Scientist: The surface this binder covers is a stretch of beta strands and neighboring loops on the Immunity protein 40 domain-containing protein from Rhizobium smilacinae.

The target sequence: MMRQRLLRDSKMIIAWSAEIDAILSIGRPLFPEHRNWALSRPEALSALAELRKRGIGVLGGDLLVFQSGRFEHTYDNWHCDPVEHERNDVFVNRSINAAIGYVEAYPEGESPPFFVIVPLRTPCA

The starting 67-residue minibinder: MRITPEEIREILRREYGIDAEPGEPDELSEEDRAKVRELLRNPELRAILARFFGMSAAELRYRLRAR

Modelled complex:
Amino acid sequence: MMRQRLLRDSKMIIAWSAEIDAILSIGRPLFPEHRNWALSRPEALSALAELRKRGIGVLGGDLLVFQSGRFEHTYDNWHCDPVEHERNDVFVNRSINAAIGYVEAYPEGESPPFFVIVPLRTPCA
Amino acid sequence: MRITPEEIREILRREYGIDAEPGEPDELSEEDRAKVRELLRNPELRAILARFFGMSAAELRYRLRAR
């Protein structure tokens, strides 16, 4: 039996899926510490539009600021859970609308906000 | 200094009665899944639990939903 090996490559290829990664990788990579990307506000809105087109919902996200050459977690976040018996297309629209609303409303601080989007990898219902 | 996974494990066990392994949310009993899901309502614990289980809080919430 082949042992599972940790990939210790700063150029990690897959975070979510080839399709999702192609959408989110317009941002700045957080590898190796986090298998995701930090998106500026315009990048996040662009990514959310593309996720909607592809029928991919969003479970939530995290807020970072870029300070002193690194991303720092603000501990602000949002979530949107699928509800029981909800069709995937309904969840996609609801969750993308919630994400867009959060991203648009998040205030400008002294450092620009960056958004980390958590997609739903497998369609609900 | 960052709180370690072993310290978090001990706090979960001692303070909340949760028997958990770092990075293993699927190993939780059904009772403990519900406890962790409730603790995720607390903003201060959210980041700690996300770090302990190795995924964002949003993904963890979804992973721990009722089955």
């Amino acid at each position: 039996m082949m042992r599972q090996r940790l990939l210790r490559d700063s150029k990690m290829i897959i975070a979510w899926s080839a399709e999702i990664d192609a959408i989110l990788s317009i941002g700045r990579p957080l590898f190796p510490e986090h298998r995701n990307w930090a998106l500026s506000r315009p990048e996040a809105l662009s990514a959310l539009a593309e996720l909607r087109k592809r029928g991919i919902g969003v479970l939530g996200g995290d807020l970072l600021v870029f300070q002193s050459g690194r991303f720092e977690h603000t501990y602000d976040n949002w979530h949107c859970d699928p509800v029981e018996h909800e069709r995937n297309d309904v969840f996609v629209n609801r969750s993308i609308n919630a994400a867009i609303g959060y991203v648009e409303a998040y205030p400008e601080g002294e450092s620009p906000p960056f958004f980390v989007i958590v997609p739903l990898r497998t369609p609900c219902a | 200094m960052r709180i370690t996974p072993e310290e978090i494990r001990e706090i979960l066990r001692r303070e909340y009665g949760i028997d958990a392994e770092p990075g293993e949310p699927d190993e939780l009993s059904e009772e403990d899944r519900a406890k962790v899901r409730e603790l995720l309502r607390n903003p201060e614990l959210r980041a700690i639990l996300a770090r302990f289980f190795g995924m964002s809080a949003a993904e963890l919430r979804y992973r721990l939903r009722a089955r």

Where do they meet?

Colleague: Binder helix 4 makes most of the contact, with help from helix 3 and the loop between them. All structures and binding effects here are computed, not measured.

Scientist: Is p.Ala57Ser, in helix 4, predicted to give the better binder?

Colleague: No, predicted comparable, so the starting design stays. Alanine has no steady contact, and serine only grazes target Asp62. Binder Arg2 also approaches the like-charged target Arg70.

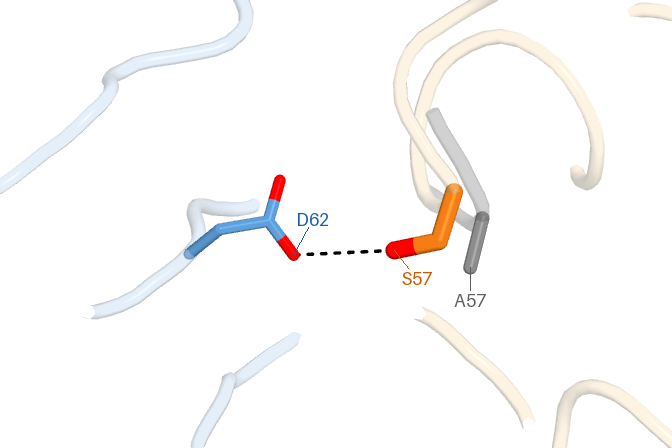
The p.Ala57Ser edit by target Asp62, with the old side chain gray, the new one orange and target residues blue. In every panel, a dashed line is a polar contact in that particular model; the text counts only contacts that most of the models share.

Scientist: I only have budget for candidates that improve binding. Does p.Ala58Leu qualify?

Colleague: It doesn't; predicted binding goes down. This helix 4 alanine nestles against target Leu59, Gly60 and Val118, and leucine yields no reliable pose. The space probably suits only a small side chain.

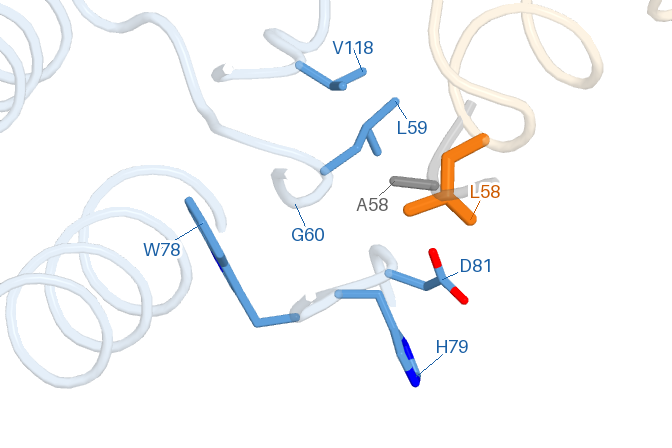
The p.Ala58Leu edit with target Leu59, Gly60 and Val118.

Scientist: Would you keep or drop p.Tyr62His, also in helix 4?

Colleague: Drop it; modelled binding suffers. Tyrosine rests on target Leu59, Pro82 and Leu120, while histidine leaves the docking uncertain. A smaller, more polar ring likely covers that hydrophobic patch poorly.

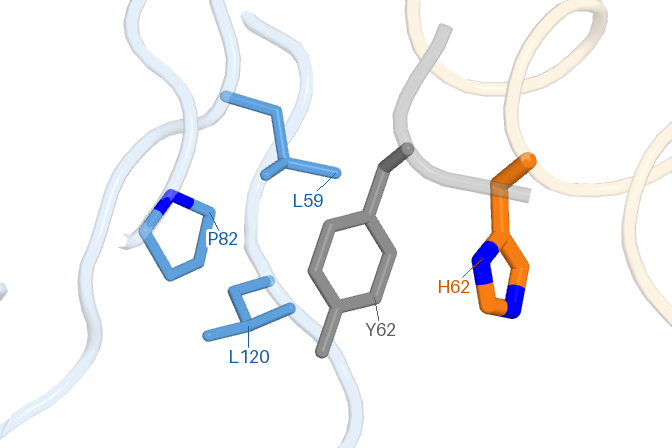
The p.Tyr62His edit with target Leu59, Pro82 and Leu120.

Scientist: Is the loop edit p.Ser56Val expected to bind better?

Colleague: No, predicted worse. Serine lies against target Val118, and with valine no clear placement emerges. A branched side chain may crowd the turn into helix 4.

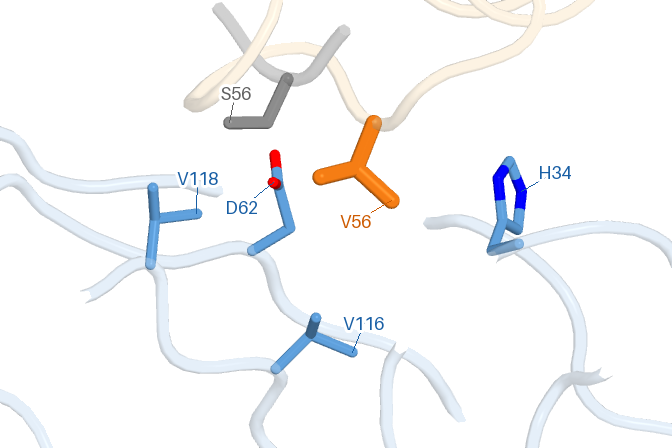
The p.Ser56Val edit with target His34, Asp62 and Val118.

Scientist: Does p.Glu44Arg, in helix 3, earn a place in the budget?

Colleague: It does; predicted binding goes up, making this the best design so far. Neither residue steadily touches the target, so contacts don't explain the gain from this charge reversal.

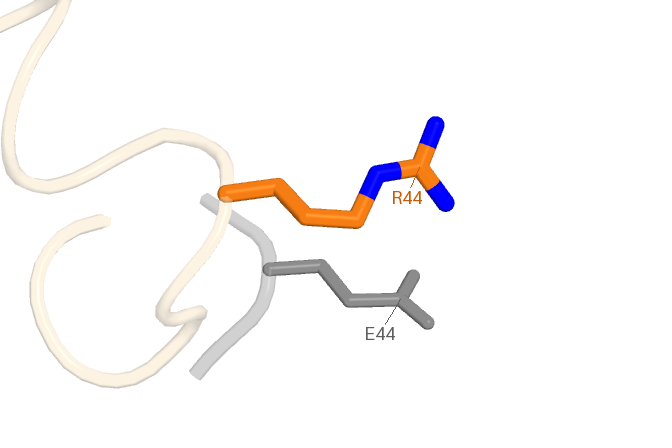
The p.Glu44Arg edit, with no target residue close enough to draw.

Scientist: On top of that, keep or drop p.Glu59Leu?

Colleague: Drop it; computed binding suffers badly. This helix 4 glutamate forms a salt bridge with target Arg121, and leucine gives no dependable pose. Losing a polar, charged group here may be the cost.

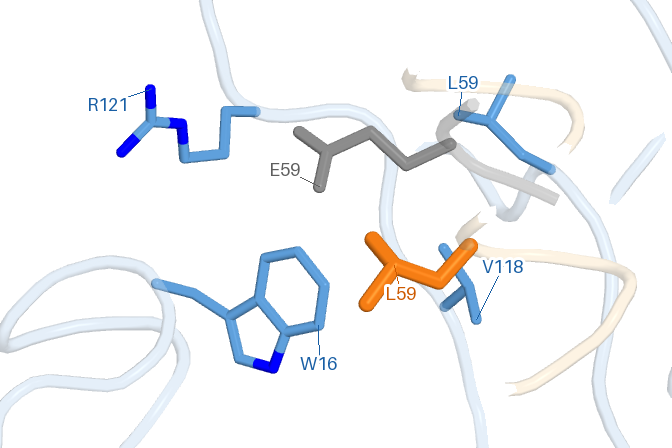
The p.Glu59Leu edit with target Trp16, Val118 and Arg121.

Scientist: Is p.Arg61Tyr, further along helix 4, predicted to bind better?

Colleague: No, predicted far worse. Arginine lies against target His79, hydrogen-bonds to it and forms a salt bridge with target Asp81. Tyrosine leaves the complex unresolved, perhaps because its long, rigid side chain cannot fit between those partners.

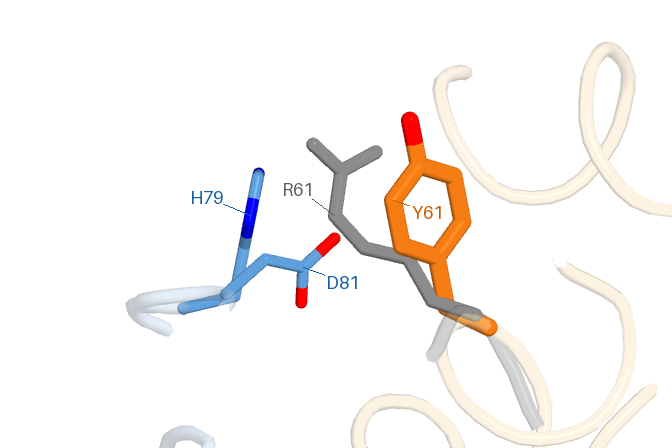
The p.Arg61Tyr edit with target His79 and Asp81.

Scientist: Does p.Arg61His qualify for the budget?

Colleague: It qualifies; predicted binding rises sharply, and it joins Arg44 in the best design so far. Histidine still leans on target His79, with a hydrogen bond to Asp81 replacing the salt bridge.

The pose shifts too. The binder's Pro43 backbone gains a hydrogen bond to target Asn77, while its Arg44 settles against target Tyr75 and its Arg46 against target His79. Binder Arg46 gives up packing with target Asn77 and a salt bridge to target Asp62, and binder Arg37 loses its bridge to target Asp81. The compact ring may let the binder seat better overall.

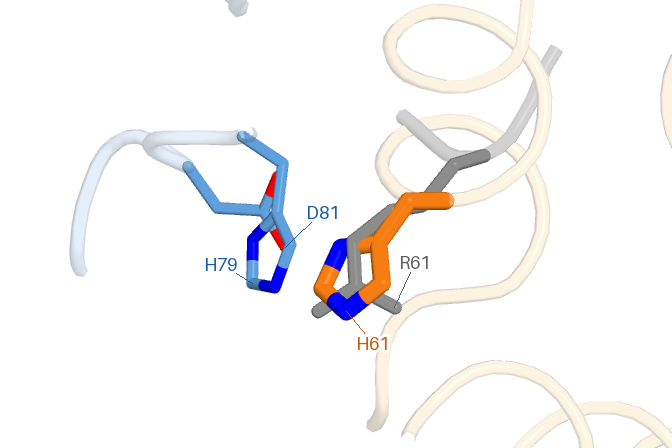
The p.Arg61His edit with target His79 and Asp81.

Scientist: Would you keep p.Pro43Leu, in helix 3?

Colleague: Drop it; expected binding suffers greatly. Proline's backbone hydrogen-bonds to target Asn77, and leucine produces no trustworthy pose. Proline's rigidity may hold that backbone in position.

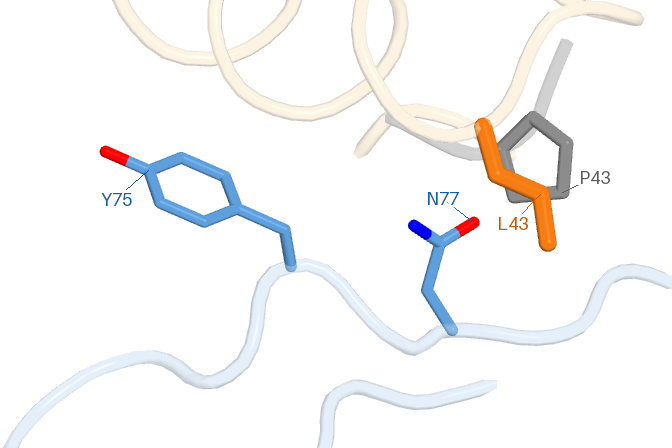
The p.Pro43Leu edit overlaid on the earlier pose, with target Tyr75 and Asn77.

Scientist: Is p.Arg46Ile, in the same helix, the better binder in the model?

Colleague: No, predicted far worse. Arginine hydrogen-bonds to target Asn77 and His79 and lies along the latter, whereas isoleucine merely brushes target Tyr75 and Asn77. Binder Pro43 also loses its bond, and binder Arg44 and Ile48 come off target Tyr75. Arginine's reach and polar tip seem to anchor the helix.

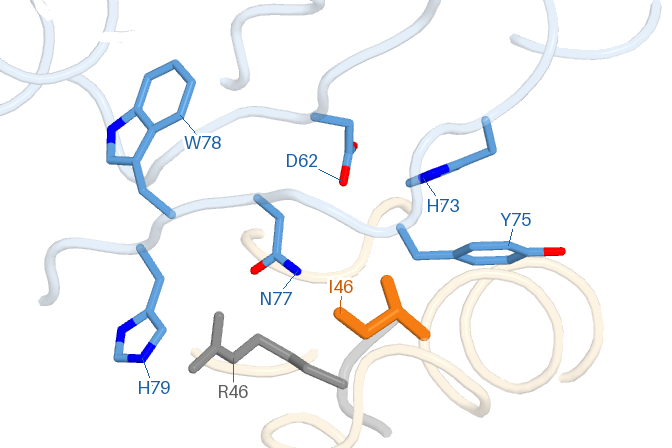
The p.Arg46Ile edit with target Tyr75, Asn77 and His79.

Scientist: Is p.Tyr62Glu worth the budget?

Colleague: It isn't; predicted binding falls steeply. Tyrosine covers target Leu59, Pro82 and Leu120, and glutamate leaves no convincing arrangement. Burying a charge against nonpolar residues is probably costly.

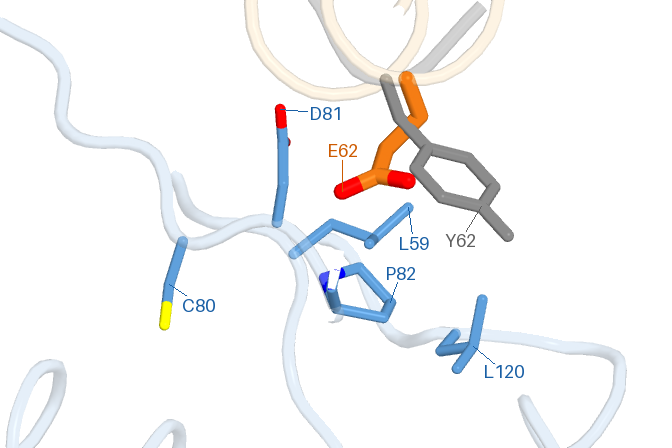
The p.Tyr62Glu edit overlaid on the earlier pose, with target Leu59, Pro82 and Leu120.

Scientist: Keep or drop p.Ala57Ser on the present design?

Colleague: Keep it; predicted binding improves, so the best design so far carries Arg44, Ser57 and His61. Alanine now touches target Asn77. Serine preserves that and hydrogen-bonds to target Asp62 through both backbone and side chain. This edit was neutral earlier, so the shifted pose has probably brought the hydroxyl within reach.

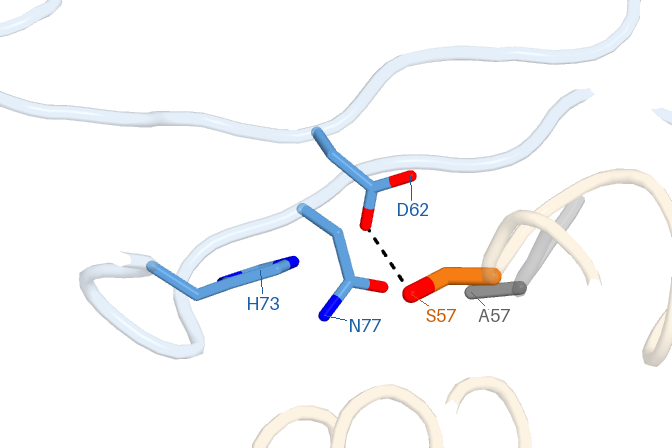
The p.Ala57Ser edit with target Asp62, His73 and Asn77.

Scientist: Is p.Ala58Lys predicted to bind better?

Colleague: No, predicted much worse. Alanine's fit against target Leu59, Gly60 and Val118 gives way to an undetermined pose. Lysine likely brings too much length, plus a charge, to a tight nonpolar spot.

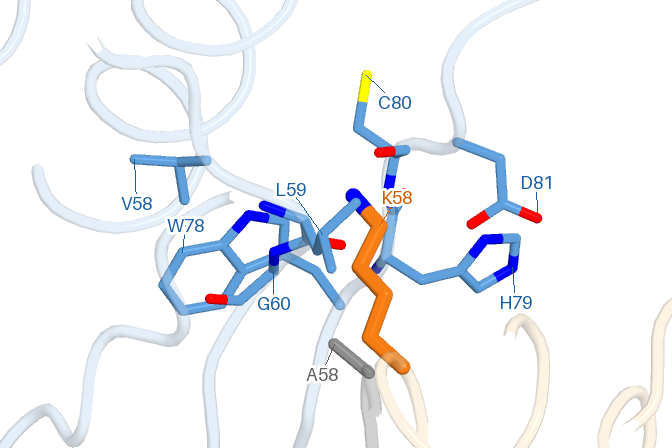
The p.Ala58Lys edit overlaid on the earlier pose, with target Leu59, Gly60 and His79.

Scientist: Does p.His61Ser make the budget?

Colleague: It doesn't; modelled binding goes down. Like histidine, serine touches target His79 and hydrogen-bonds to it and to Asp81. Binder Arg2 even gains a salt bridge to target Glu72, and binder Arg51 a hydrogen bond to target His73. These contacts don't account for the loss, though serine may fill the space less well.

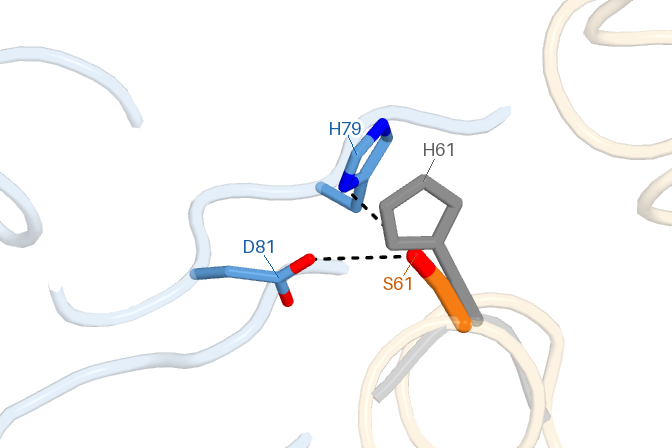
The p.His61Ser edit with target His79 and Asp81.

Scientist: Would you keep p.Arg46Asn?

Colleague: Drop it; predicted binding suffers. Arginine hydrogen-bonds to target Asn77 and rests on His79, while asparagine only skims both. Polarity without length appears insufficient.

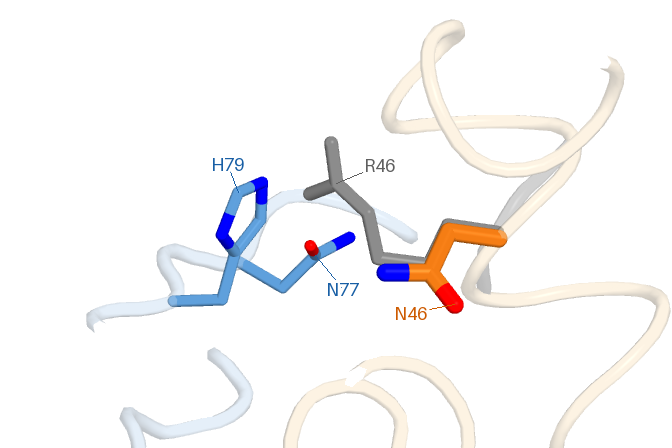
The p.Arg46Asn edit with target Asn77 and His79.

Scientist: Is p.Ala58Trp expected to be the better binder?

Colleague: No, predicted far worse. Alanine tucks against target Leu59, Gly60 and Val118, but tryptophan finds no credible pose. Along with leucine and lysine, that points to size as the limit.

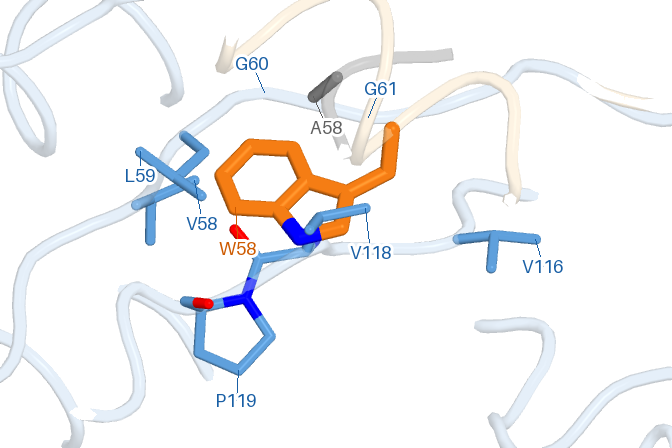
The p.Ala58Trp edit overlaid on the earlier pose, with target Leu59, Gly60 and Val118.

Scientist: Does p.Met1Ile, at the binder's N-terminus, qualify for the budget?

Colleague: It doesn't; computed binding is flat, so methionine stays. Isoleucine retains the backbone hydrogen bond to target Tyr75 but loses the packing against it, which apparently contributes little.

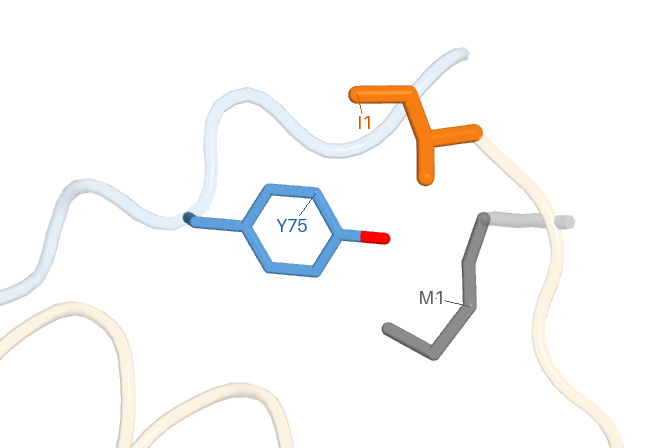
The p.Met1Ile edit with target Tyr75.

Scientist: With Ser57 in place, keep or drop p.Tyr62Glu?

Colleague: Drop it; predicted binding again suffers heavily. Replacing the ring that covers target Leu59, Pro82 and Leu120 leaves no secure pose, so the added hydrogen bonds don't appear to compensate.

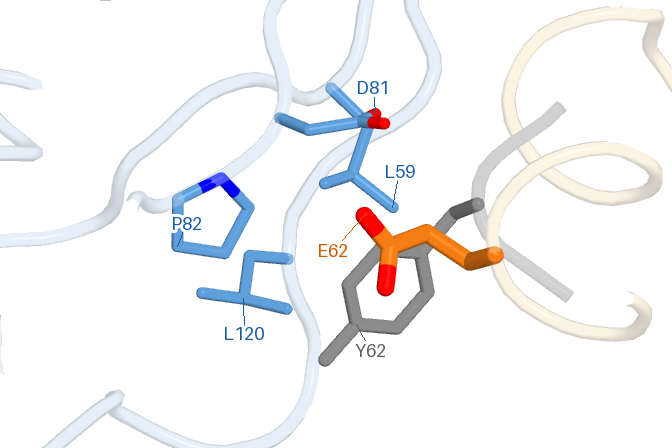
The p.Tyr62Glu edit overlaid on the earlier pose, with target Leu59, Pro82 and Leu120.

Scientist: Which design is best overall?

Colleague: The one combining p.Glu44Arg, p.Arg61His and p.Ala57Ser. It is predicted to bind far better than the start, with a confidently modelled interface.

Its sequence: MRITPEEIREILRREYGIDAEPGEPDELSEEDRAKVRELLRNPRLRAILARFFGMSSAELHYRLRAR

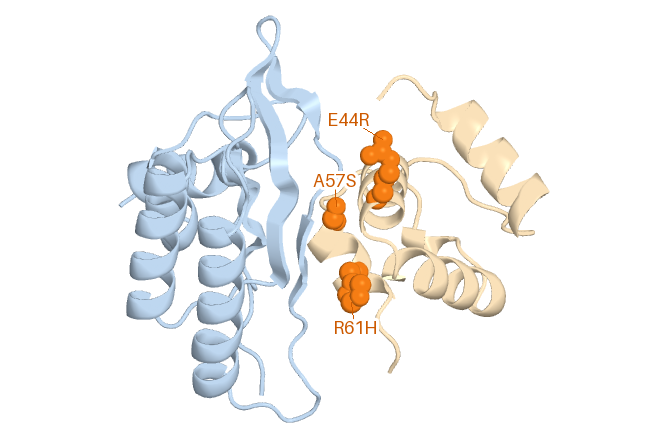
The final complex, with the target pale blue, the binder pale orange and side chains that differ from the start as orange spheres.

Scientist: So what does this target want from a binder?

Colleague: In binder helix 4, the predictions favor tiny Ala58 against target Leu59, Gly60 and Val118, and the large aromatic Tyr62 over target Leu59, Pro82 and Leu120. They favor a compact polar ring, His61, at target His79 and Asp81, and a small hydroxyl, Ser57, once the pose lets it reach target Asp62. Binder Glu59 ends up against target Trp16 and Val118.

In helix 3, they favor rigid Pro43 and long, polar Arg46 at target Asn77, with the arginine also on target His79. Binder Arg44, Ala47 and Ile48 gather around target Tyr75, although Arg44's predicted benefit precedes that contact.

On the binder, the predictions argue against anything bulkier at 58, histidine or glutamate at 62, shorter side chains at 46, tyrosine or serine at 61, leucine at 43 or 59, and valine at 56.